Biochemist: Our target is small ribosomal subunit protein uS9, and our binder is a nanobody.

The target sequence: MATTYATGKRKTAIAKVWVKPGSGKISVNGVDLNTWLGGHEAIKLKVVQPLLVTKQETSMDIKATTLGGGYSAQAEALRHGISRALAAMDADFRALLKPKGLLTRDSRTVERKKYGRRKARRSPQFSKR

The starting nanobody: EVQLVESGGGVVQPGGSLRLSCAASGSSFSSSILAWYRQAPGKQRELVALIWPEGSTDSADSVKGRFTISRVNAKDTVYLQMNSLRPEDTALYYCYMLTIESGYVRAYWGQGTLVTVSS

The two are predicted to dock like this:
């Protein structure tokens, strides 16, 4: 099977991604990548980061659907899905993608670990509200 | 139709500095990824530094702290400031642009500019 499927997520955005060897064509929600999101070109380039990291910039065709979230979250969900698909295709791709943090969801909404309810600050600030 | 023209290469002594420039035409520079690659004699082409449209950068470990990539979107130009040059930095340096055109990811290369570091 030449096509690899994966999903990606960022905040409330969800991407379903199909990747196969090809010529660098990317389509999202039935339209090409340039038409998707209109004038938000810098945001759309986030999508190609996994391809750049694995040196597959122009050698993969990608079809995807996205829904939920805003423009940036959808682009990041798509990036995450492409990364997971590439990692599933080839262990060498996974080895390149993992150190860049591309195989994990952005975990800003799970910042509770880092907050720890602010043990060092817990005593004064929060309670005087 | 996209053209990348590098300049700024030359001969420099160890410890010296050079600034490479790459002017782009025929593309949407501000929304593209820009990079510098190099190829030393007998070696494979390697990434030196990369800069995203929003300005974040990444550099090869071998040049961190010495080389800085930057871009000026108003001039459609990407730069590589190379400090503390060493003989092993001798290579042909290439400008690279990655962009999306008509739904395809497209990669463009310049012709290269030679940097020679010799005592």
């Amino acid at each position: 099977m030449a096509t690899t499927y994966a999903t990606g997520k960022r905040k409330t955005a969800i991407a379903k991604v199909w990747v196969k060897p090809g010529s660098g064509k990317i389509s999202v929600n039935g339209v090409d990548l340039n038409t998707w999101l209109g004038g938000h070109e810098a945001i759309k380039l986030k999508v190609v980061q996994p391809l750049l990291v694995t040196k597959q910039e122009t050698s993969m065709d990608i079809k995807a659907t996205t829904l939920g979230g805003g423009y940036s979250a959808q682009a990041e969900a798509l990036r995450h899905g492409i990364s997971r698909a590439l990692a599933a295709m080839d262990a060498d791709f996974r080895a390149l993608l993992k150190p860049k943090g591309l195989l994990t969801r952005d975990s800003r909404t799970v910042e509770r670990k880092k907050y720890g309810r602010r043990k060092a600050r817990r005593s004064p600030q929060f309670s005087k509200r | 139709e996209v053209q990348l023209v590098e300049s700024g290469g030359g001969v420099v002594q160890p410890g010296g500095s050079l600034r490479l420039s790459c002017a782009a035409s025929g593309s949407s520079f501000s929304s593209s990824i820009l990079a510098w690659y190099r190829q030393a004699p007998g070696k494979q082409r390697e990434l030196v530094a990369l800069i995203w449209p929003e300005g974040s950068t990444d550099s090869a470990d071998s040049v961190k702290g010495r080389f800085t990539i930057s871009r000026v979107n108003a001039k459609d130009t990407v730069y590589l400031q190379m400090n503390s040059l060493r003989p092993e930095d001798t290579a042909l340096y290439y400008c690279y642009m990655l962009t999306i055109e008509s739904g395809y990811v497209r990669a463009y290369w310049g012709q290269g500019t030679l940097v020679t570091v010799s005592s």

Where is the site?

Structural biologist: Numbering sequentially along each chain, not by an antibody scheme, it spans the target's helical residues Leu33, Leu45, Val48 and Leu52, with Asn34, Glu41, Lys46 and Glu57 nearby. The binder's CDR1 and CDR2 meet the helical surface, while CDR3 also pairs its backbone with target Gly24 and Ile26. All the structures and outcomes we discuss are computed, not measured.

Biochemist: Does the Ile33→Trp + Gly103→Gln variant weaken or strengthen association?

Structural biologist: It greatly weakens predicted association, and no reliable pose emerges. Binder Ile33 ordinarily rests against target Leu45 and Leu52, while Gly103's backbone bonds to target Ile26 and Asn34. Either larger residue might crowd its site.

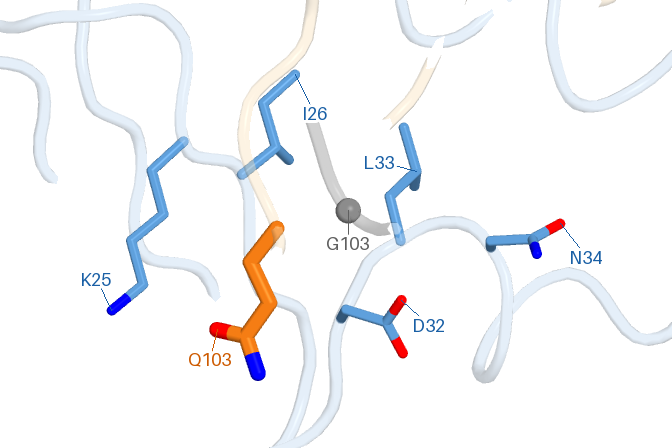
Gly103→Gln, old residue gray and new orange, with target Ile26, Leu33 and Asn34 in blue. Dashes in these pictures mark polar contacts in a single prediction; only those that persist from model to model count as bonds in the text.

Biochemist: Does Ile100→Val do anything to binding at all?

Structural biologist: Yes, it strengthens predicted binding and becomes the running best. This CDR3 residue keeps target Leu33 and Asn34, trading Leu45 for packing and a backbone hydrogen bond with Lys44. The shorter side chain may seat the loop better, although binder Tyr104 loses target Gly24.

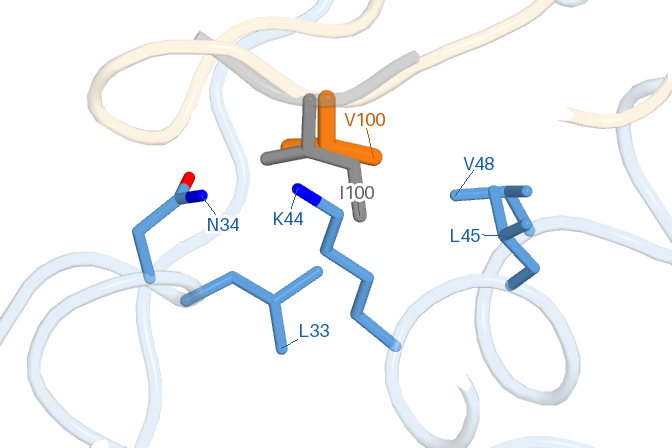
Ile100→Val with target Leu33, Asn34, Lys44 and Leu45.

Biochemist: Does Ser31→Asp + Leu98→Ile improve complementarity?

Structural biologist: Yes, modelled binding improves, and both edits carry forward. In CDR1, Asp31 packs against target Glu41, which serine only grazes. In CDR3, Ile98 retains target Leu52 and Glu57. Binder Pro53 gains target Ala42, while Val100 gives up target Lys44. This comparison cannot separate the two edits.

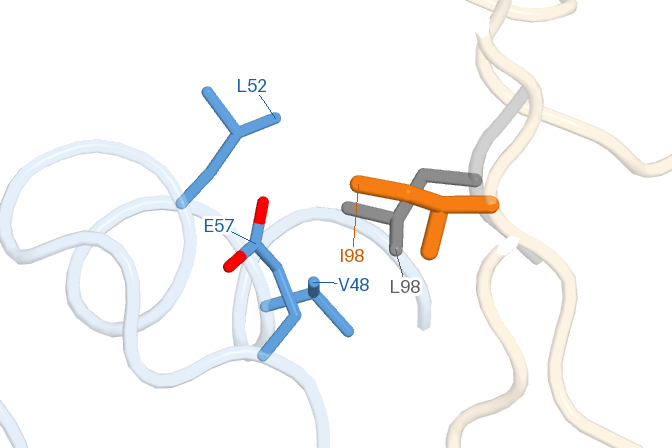
Leu98→Ile with target Val48, Leu52 and Glu57.

Biochemist: Might Asp31→Asn make this a weaker binder?

Structural biologist: Yes, weaker in the prediction. Asparagine still meets target Glu41, but binder Pro53 loses target Ala42, despite gains elsewhere. Removing a negative charge beside glutamate might seem helpful, so local chemistry doesn't explain this.

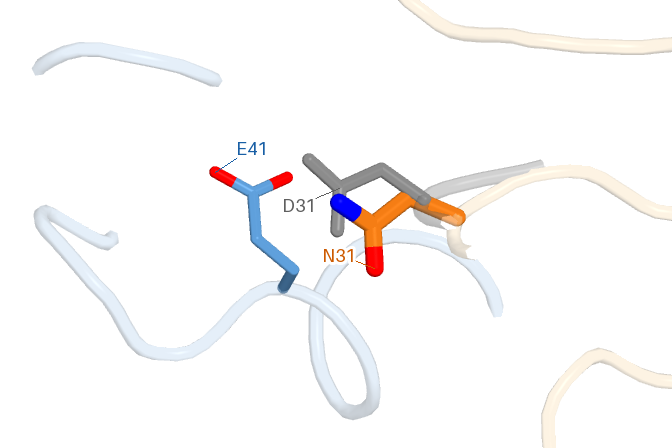
Asp31→Asn beside target Glu41.

Biochemist: Is Val100→Ile + Tyr104→Trp + Ala107→Val stronger or weaker than the running best?

Structural biologist: Much weaker, as predicted binding goes, with no dependable placement. In the running best, Val100 contacts target Leu33, Tyr104 lies against target Lys25, and Ala107 brushes target Thr58. Enlarging all three may overfill the space around CDR3.

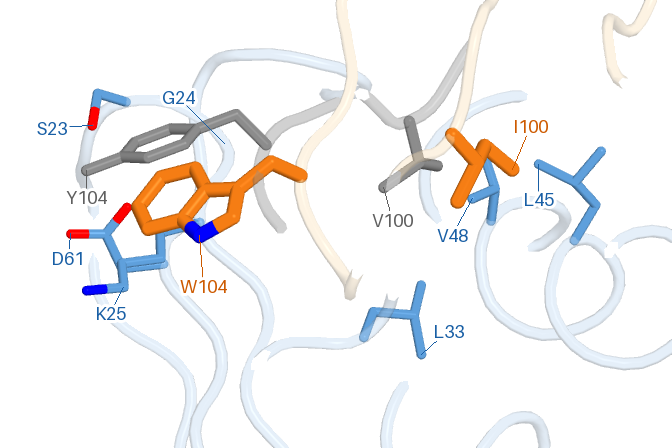
Val100→Ile + Tyr104→Trp, laid onto the earlier pose, with target Lys25, Leu33 and Leu45.

Biochemist: Does Asp31→Ser + Val105→Ile weaken or strengthen association?

Structural biologist: It weakens computed association. Both positions keep their target partners: Glu41 for residue 31, and Gly24, Ile26 and Glu57 for CDR3 residue 105. Binder Pro53 again loses target Ala42, which may contribute.

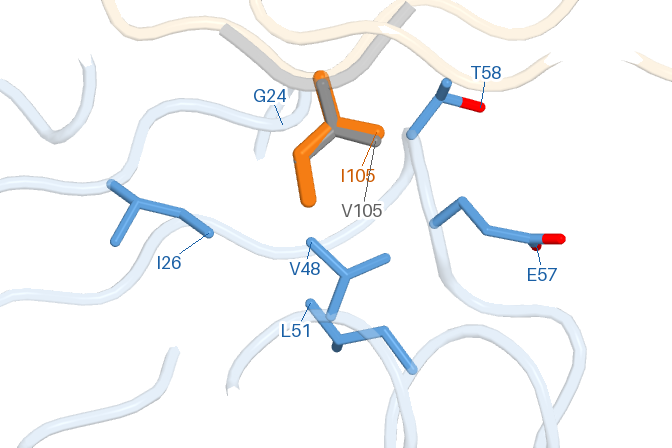
Val105→Ile with target Gly24, Ile26, Val48 and Glu57.

Biochemist: Does Tyr96→Thr affect binding at all?

Structural biologist: Yes, it sharply weakens predicted binding. Tyr96, at the base of CDR3, hydrogen-bonds to target Glu57, whereas threonine makes no lasting contact, probably because it is too short. Binder Ile98 also loses that glutamate, and a new bond to it from binder Tyr37 apparently cannot compensate.

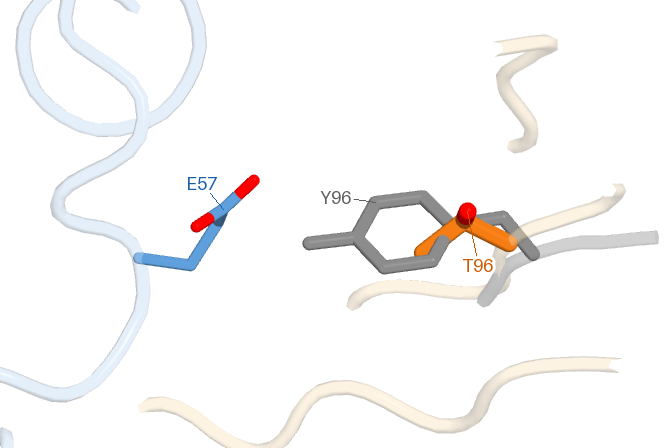
Tyr96→Thr beside target Glu57.

Biochemist: Does Pro53→Phe + Ser102→Lys improve the fit?

Structural biologist: No, modelled binding worsens greatly. In CDR2, Phe53 adds target Glu41 to Ala42 and Leu45, and in CDR3, Lys102 keeps the backbone bond to target Asn34. These contacts don't account for the decline.

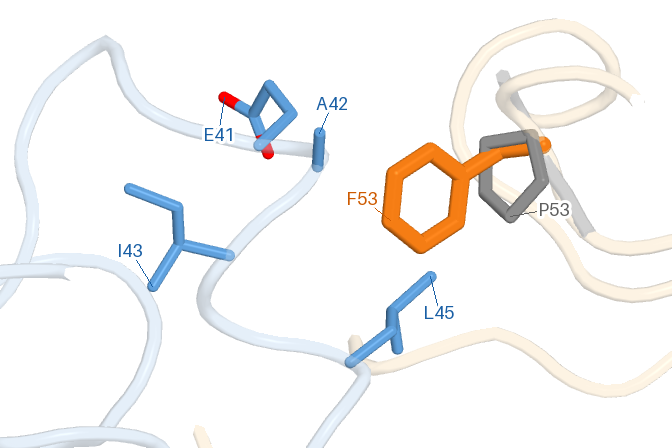
Pro53→Phe with target Glu41, Ala42 and Leu45.

Biochemist: Could you tell me whether Asp31→Ser alone makes a weaker binder?

Structural biologist: Yes, it is predicted to be weaker. Serine still touches target Glu41, but binder Pro53 loses target Ala42, as it does with Asn31. Aspartate may therefore help indirectly, by positioning the neighbouring loop.

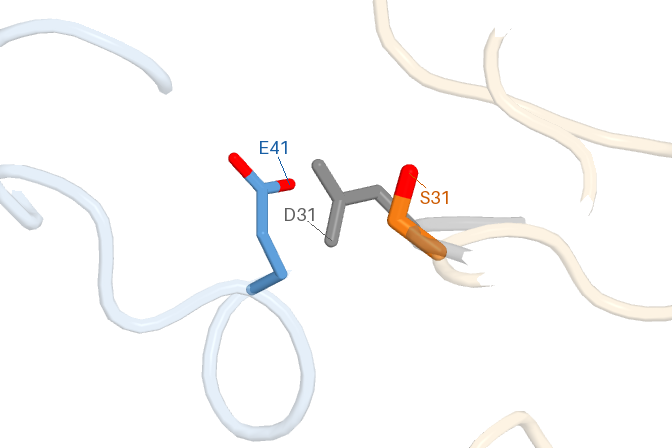
Asp31→Ser beside target Glu41.

Biochemist: Is Ile33→Leu stronger or weaker than the running best?

Structural biologist: Far weaker in the model. Here the binder's Ile33, in CDR1, spans target Leu45, Val48 and Leu52. Leucine reaches only Leu52, which binder Ile98 now loses. The two side chains are the same size, so the position of the branch probably matters for this hydrophobic patch.

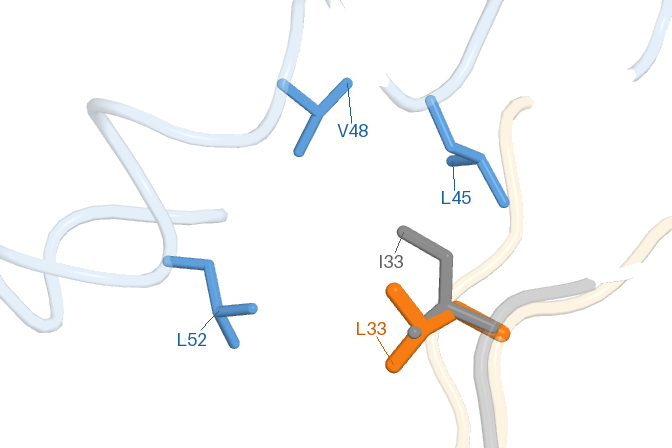
Ile33→Leu with target Leu45, Val48 and Leu52.

Biochemist: Does Leu50→Arg + Asp58→Asn + Ser102→Gly weaken or strengthen association?

Structural biologist: It weakens predicted association substantially. In CDR2, Arg50 largely forfeits leucine's packing against target Leu52, while residue 58 has no stable partner either way. Binder residues 102 and 103 both lose their backbone bonds to target Asn34. Charge beside a hydrophobic patch and a more flexible loop are both plausible causes.

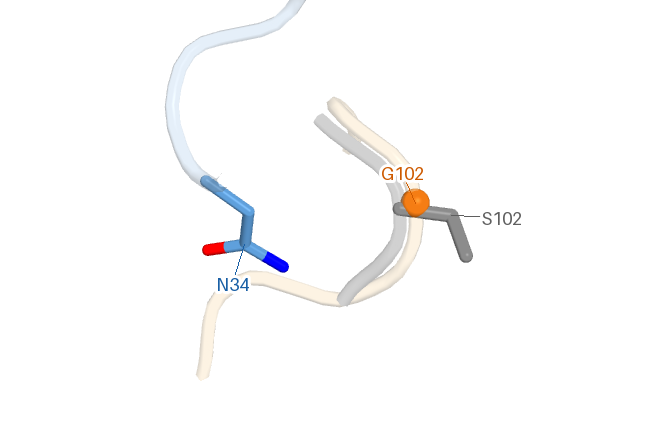
Ser102→Gly beside target Asn34.

Biochemist: Does Ser102→Asn + Tyr104→Ser + Arg106→Asn do anything to binding?

Structural biologist: Yes, expected binding falls steeply, and the pose is uncertain. Beforehand, Ser102 bonds to target Asn34, Tyr104 covers target Lys25, and Arg106 skims target Ser23 and Thr58. Losing the aromatic ring could matter, but that edit isn't isolated.

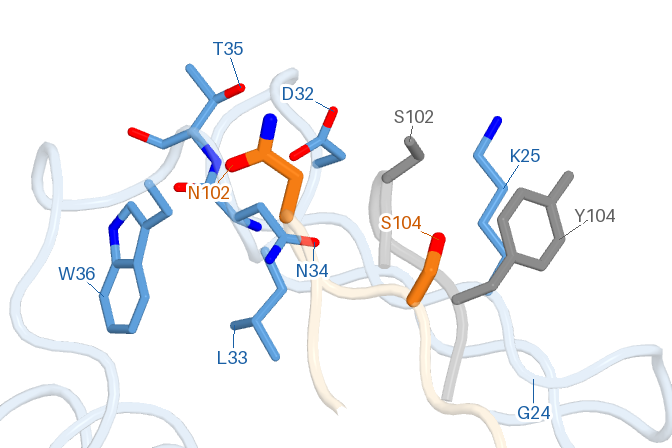
Ser102→Asn + Tyr104→Ser, laid onto the earlier pose, with target Lys25 and Asn34.

Biochemist: Does Pro53→Gln + Ser102→Thr + Tyr104→Ile improve complementarity?

Structural biologist: No, computed binding is much worse. Gln53 hydrogen-bonds to the backbone of target Ala42 and Thr102 keeps target Asn34, but Ile104 scarcely reaches target Lys25, and the pose shifts. The new bond may be a poor exchange for lost packing.

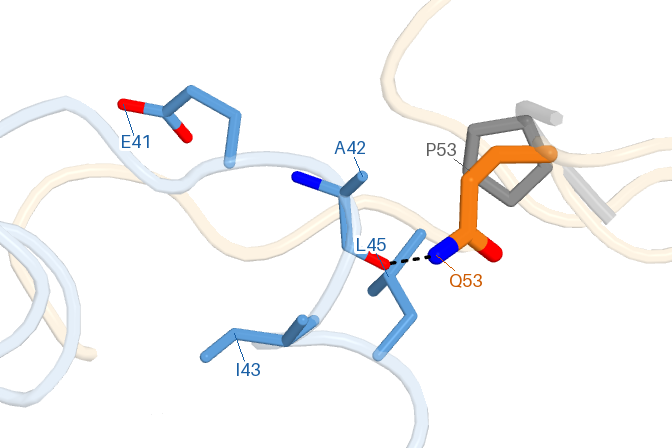
Pro53→Gln with target Glu41, Ala42 and Leu45.

Biochemist: I wonder whether Asp58→Leu + Ala107→His makes a weaker binder.

Structural biologist: Yes, far weaker by prediction, with no trustworthy pose. Binder Asp58 has no steady partner and Ala107 only grazes target Thr58, so the existing contacts offer little explanation.

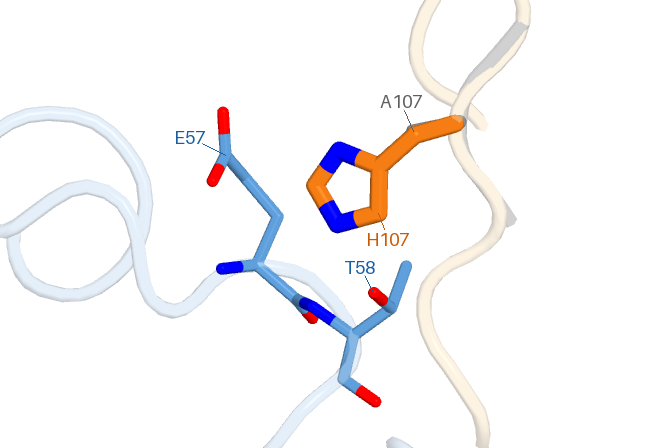
Ala107→His, laid onto the earlier pose, with target Glu57 and Thr58.

Biochemist: Is Asp31→Thr + Trp52→Phe + Val105→Gly stronger or weaker than the running best?

Structural biologist: Much weaker in the model, which cannot place it reliably. The edits alter residues that meet target Glu41 and Gln49, and remove the side chain lying against target Ile26 and Glu57. Lost packing is a reasonable guess.

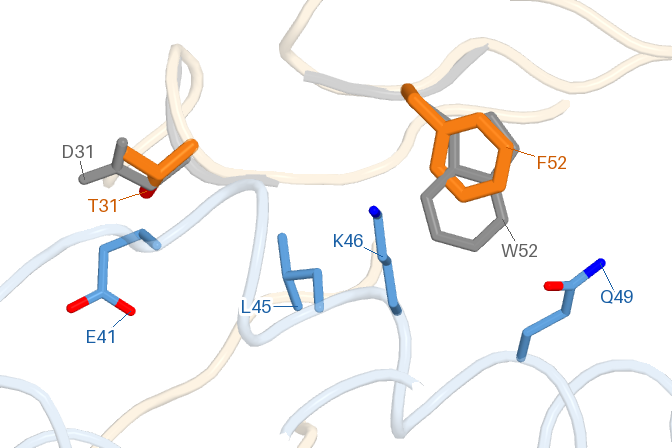
Asp31→Thr + Trp52→Phe, laid onto the earlier pose, with target Glu41, Lys46 and Gln49.

Biochemist: Does Pro53→Lys + Ser102→Glu + Val105→Tyr weaken or strengthen association?

Structural biologist: It greatly weakens predicted association, leaving no convincing pose. Charges arrive where the binder meets target Ala42, Leu45 and Asn34, and tyrosine may be too bulky for valine's place against target Ile26. Any of these could be responsible.

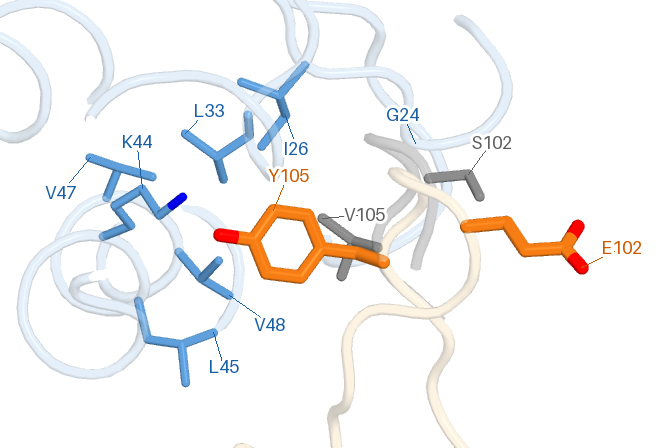
Ser102→Glu + Val105→Tyr, laid onto the earlier pose, with target Gly24, Ile26, Leu33 and Val48.

Biochemist: Does Pro53→Ile + Ile98→Leu + Val105→Leu change binding at all?

Structural biologist: Yes, it greatly strengthens predicted binding and becomes the running best. Ile53 adds target Glu41, Leu105 adds target Val48, and Leu98 keeps the same partners. Binder Trp52 gains target Lys46 and Leu52, and binder Glu54 forms a salt bridge with that lysine. Meanwhile, Asp31 loses target Glu41 and Ile33 loses target Leu52.

Phe53 also reaches Glu41 in a variant that fares badly, so that contact alone is no explanation. Aliphatic side chains may fill these surfaces better and let CDR2 settle, but the credit belongs to the edits together.

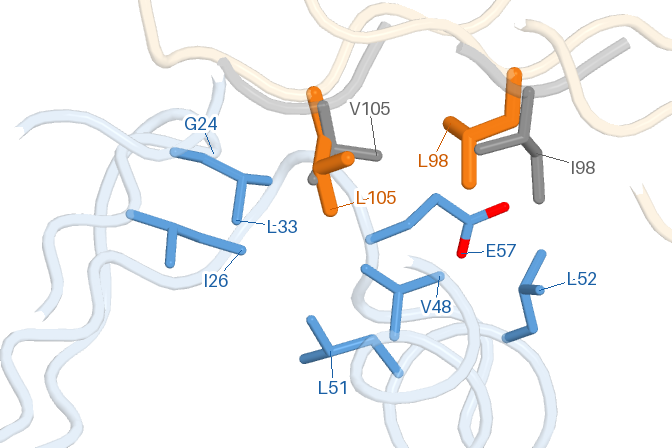
Ile98→Leu + Val105→Leu with target Ile26, Val48, Leu52 and Glu57.

Biochemist: Which design is best overall?

Structural biologist: That variant, with a confident pose and far stronger predicted binding than the start. It carries Ser31→Asp + Pro53→Ile + Ile100→Val + Val105→Leu, with residue 98 back to leucine.

Its sequence: EVQLVESGGGVVQPGGSLRLSCAASGSSFSDSILAWYRQAPGKQRELVALIWIEGSTDSADSVKGRFTISRVNAKDTVYLQMNSLRPEDTALYYCYMLTVESGYLRAYWGQGTLVTVSS

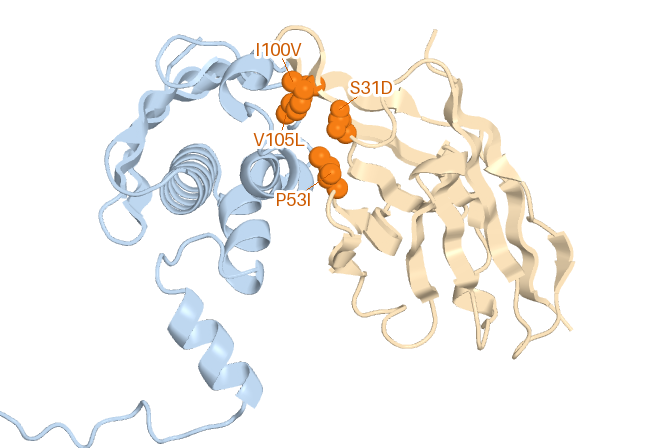
The final complex, target pale blue and binder pale orange, with side chains that differ from the start as orange spheres.

Biochemist: What does this target want from a binder?

Structural biologist: The predictions favor closely fitted aliphatic side chains on its hydrophobic surface: binder Ile33 and Ile53 on target Leu45, Leu50 and Leu98 on target Leu52, Val100 on target Leu33, and Leu105 on target Ile26 and Val48.

Around that core, they favor Tyr96 reaching target Glu57, Trp52 and Glu54 meeting target Lys46, Tyr104 over target Lys25, and a CDR3 backbone, including Gly103, that bonds to target Gly24, Ile26 and Asn34. Aspartate is preferred to serine or asparagine at binder position 31, at least alongside Pro53.

The clearest things to avoid are shortening Tyr96 and moving the branch of Ile33. Aromatic bulk at binder positions 33, 53 or 105, charge against the hydrophobic patch, and replacing Ser102 or Tyr104 also look unfavorable, though that evidence comes only from combined edits.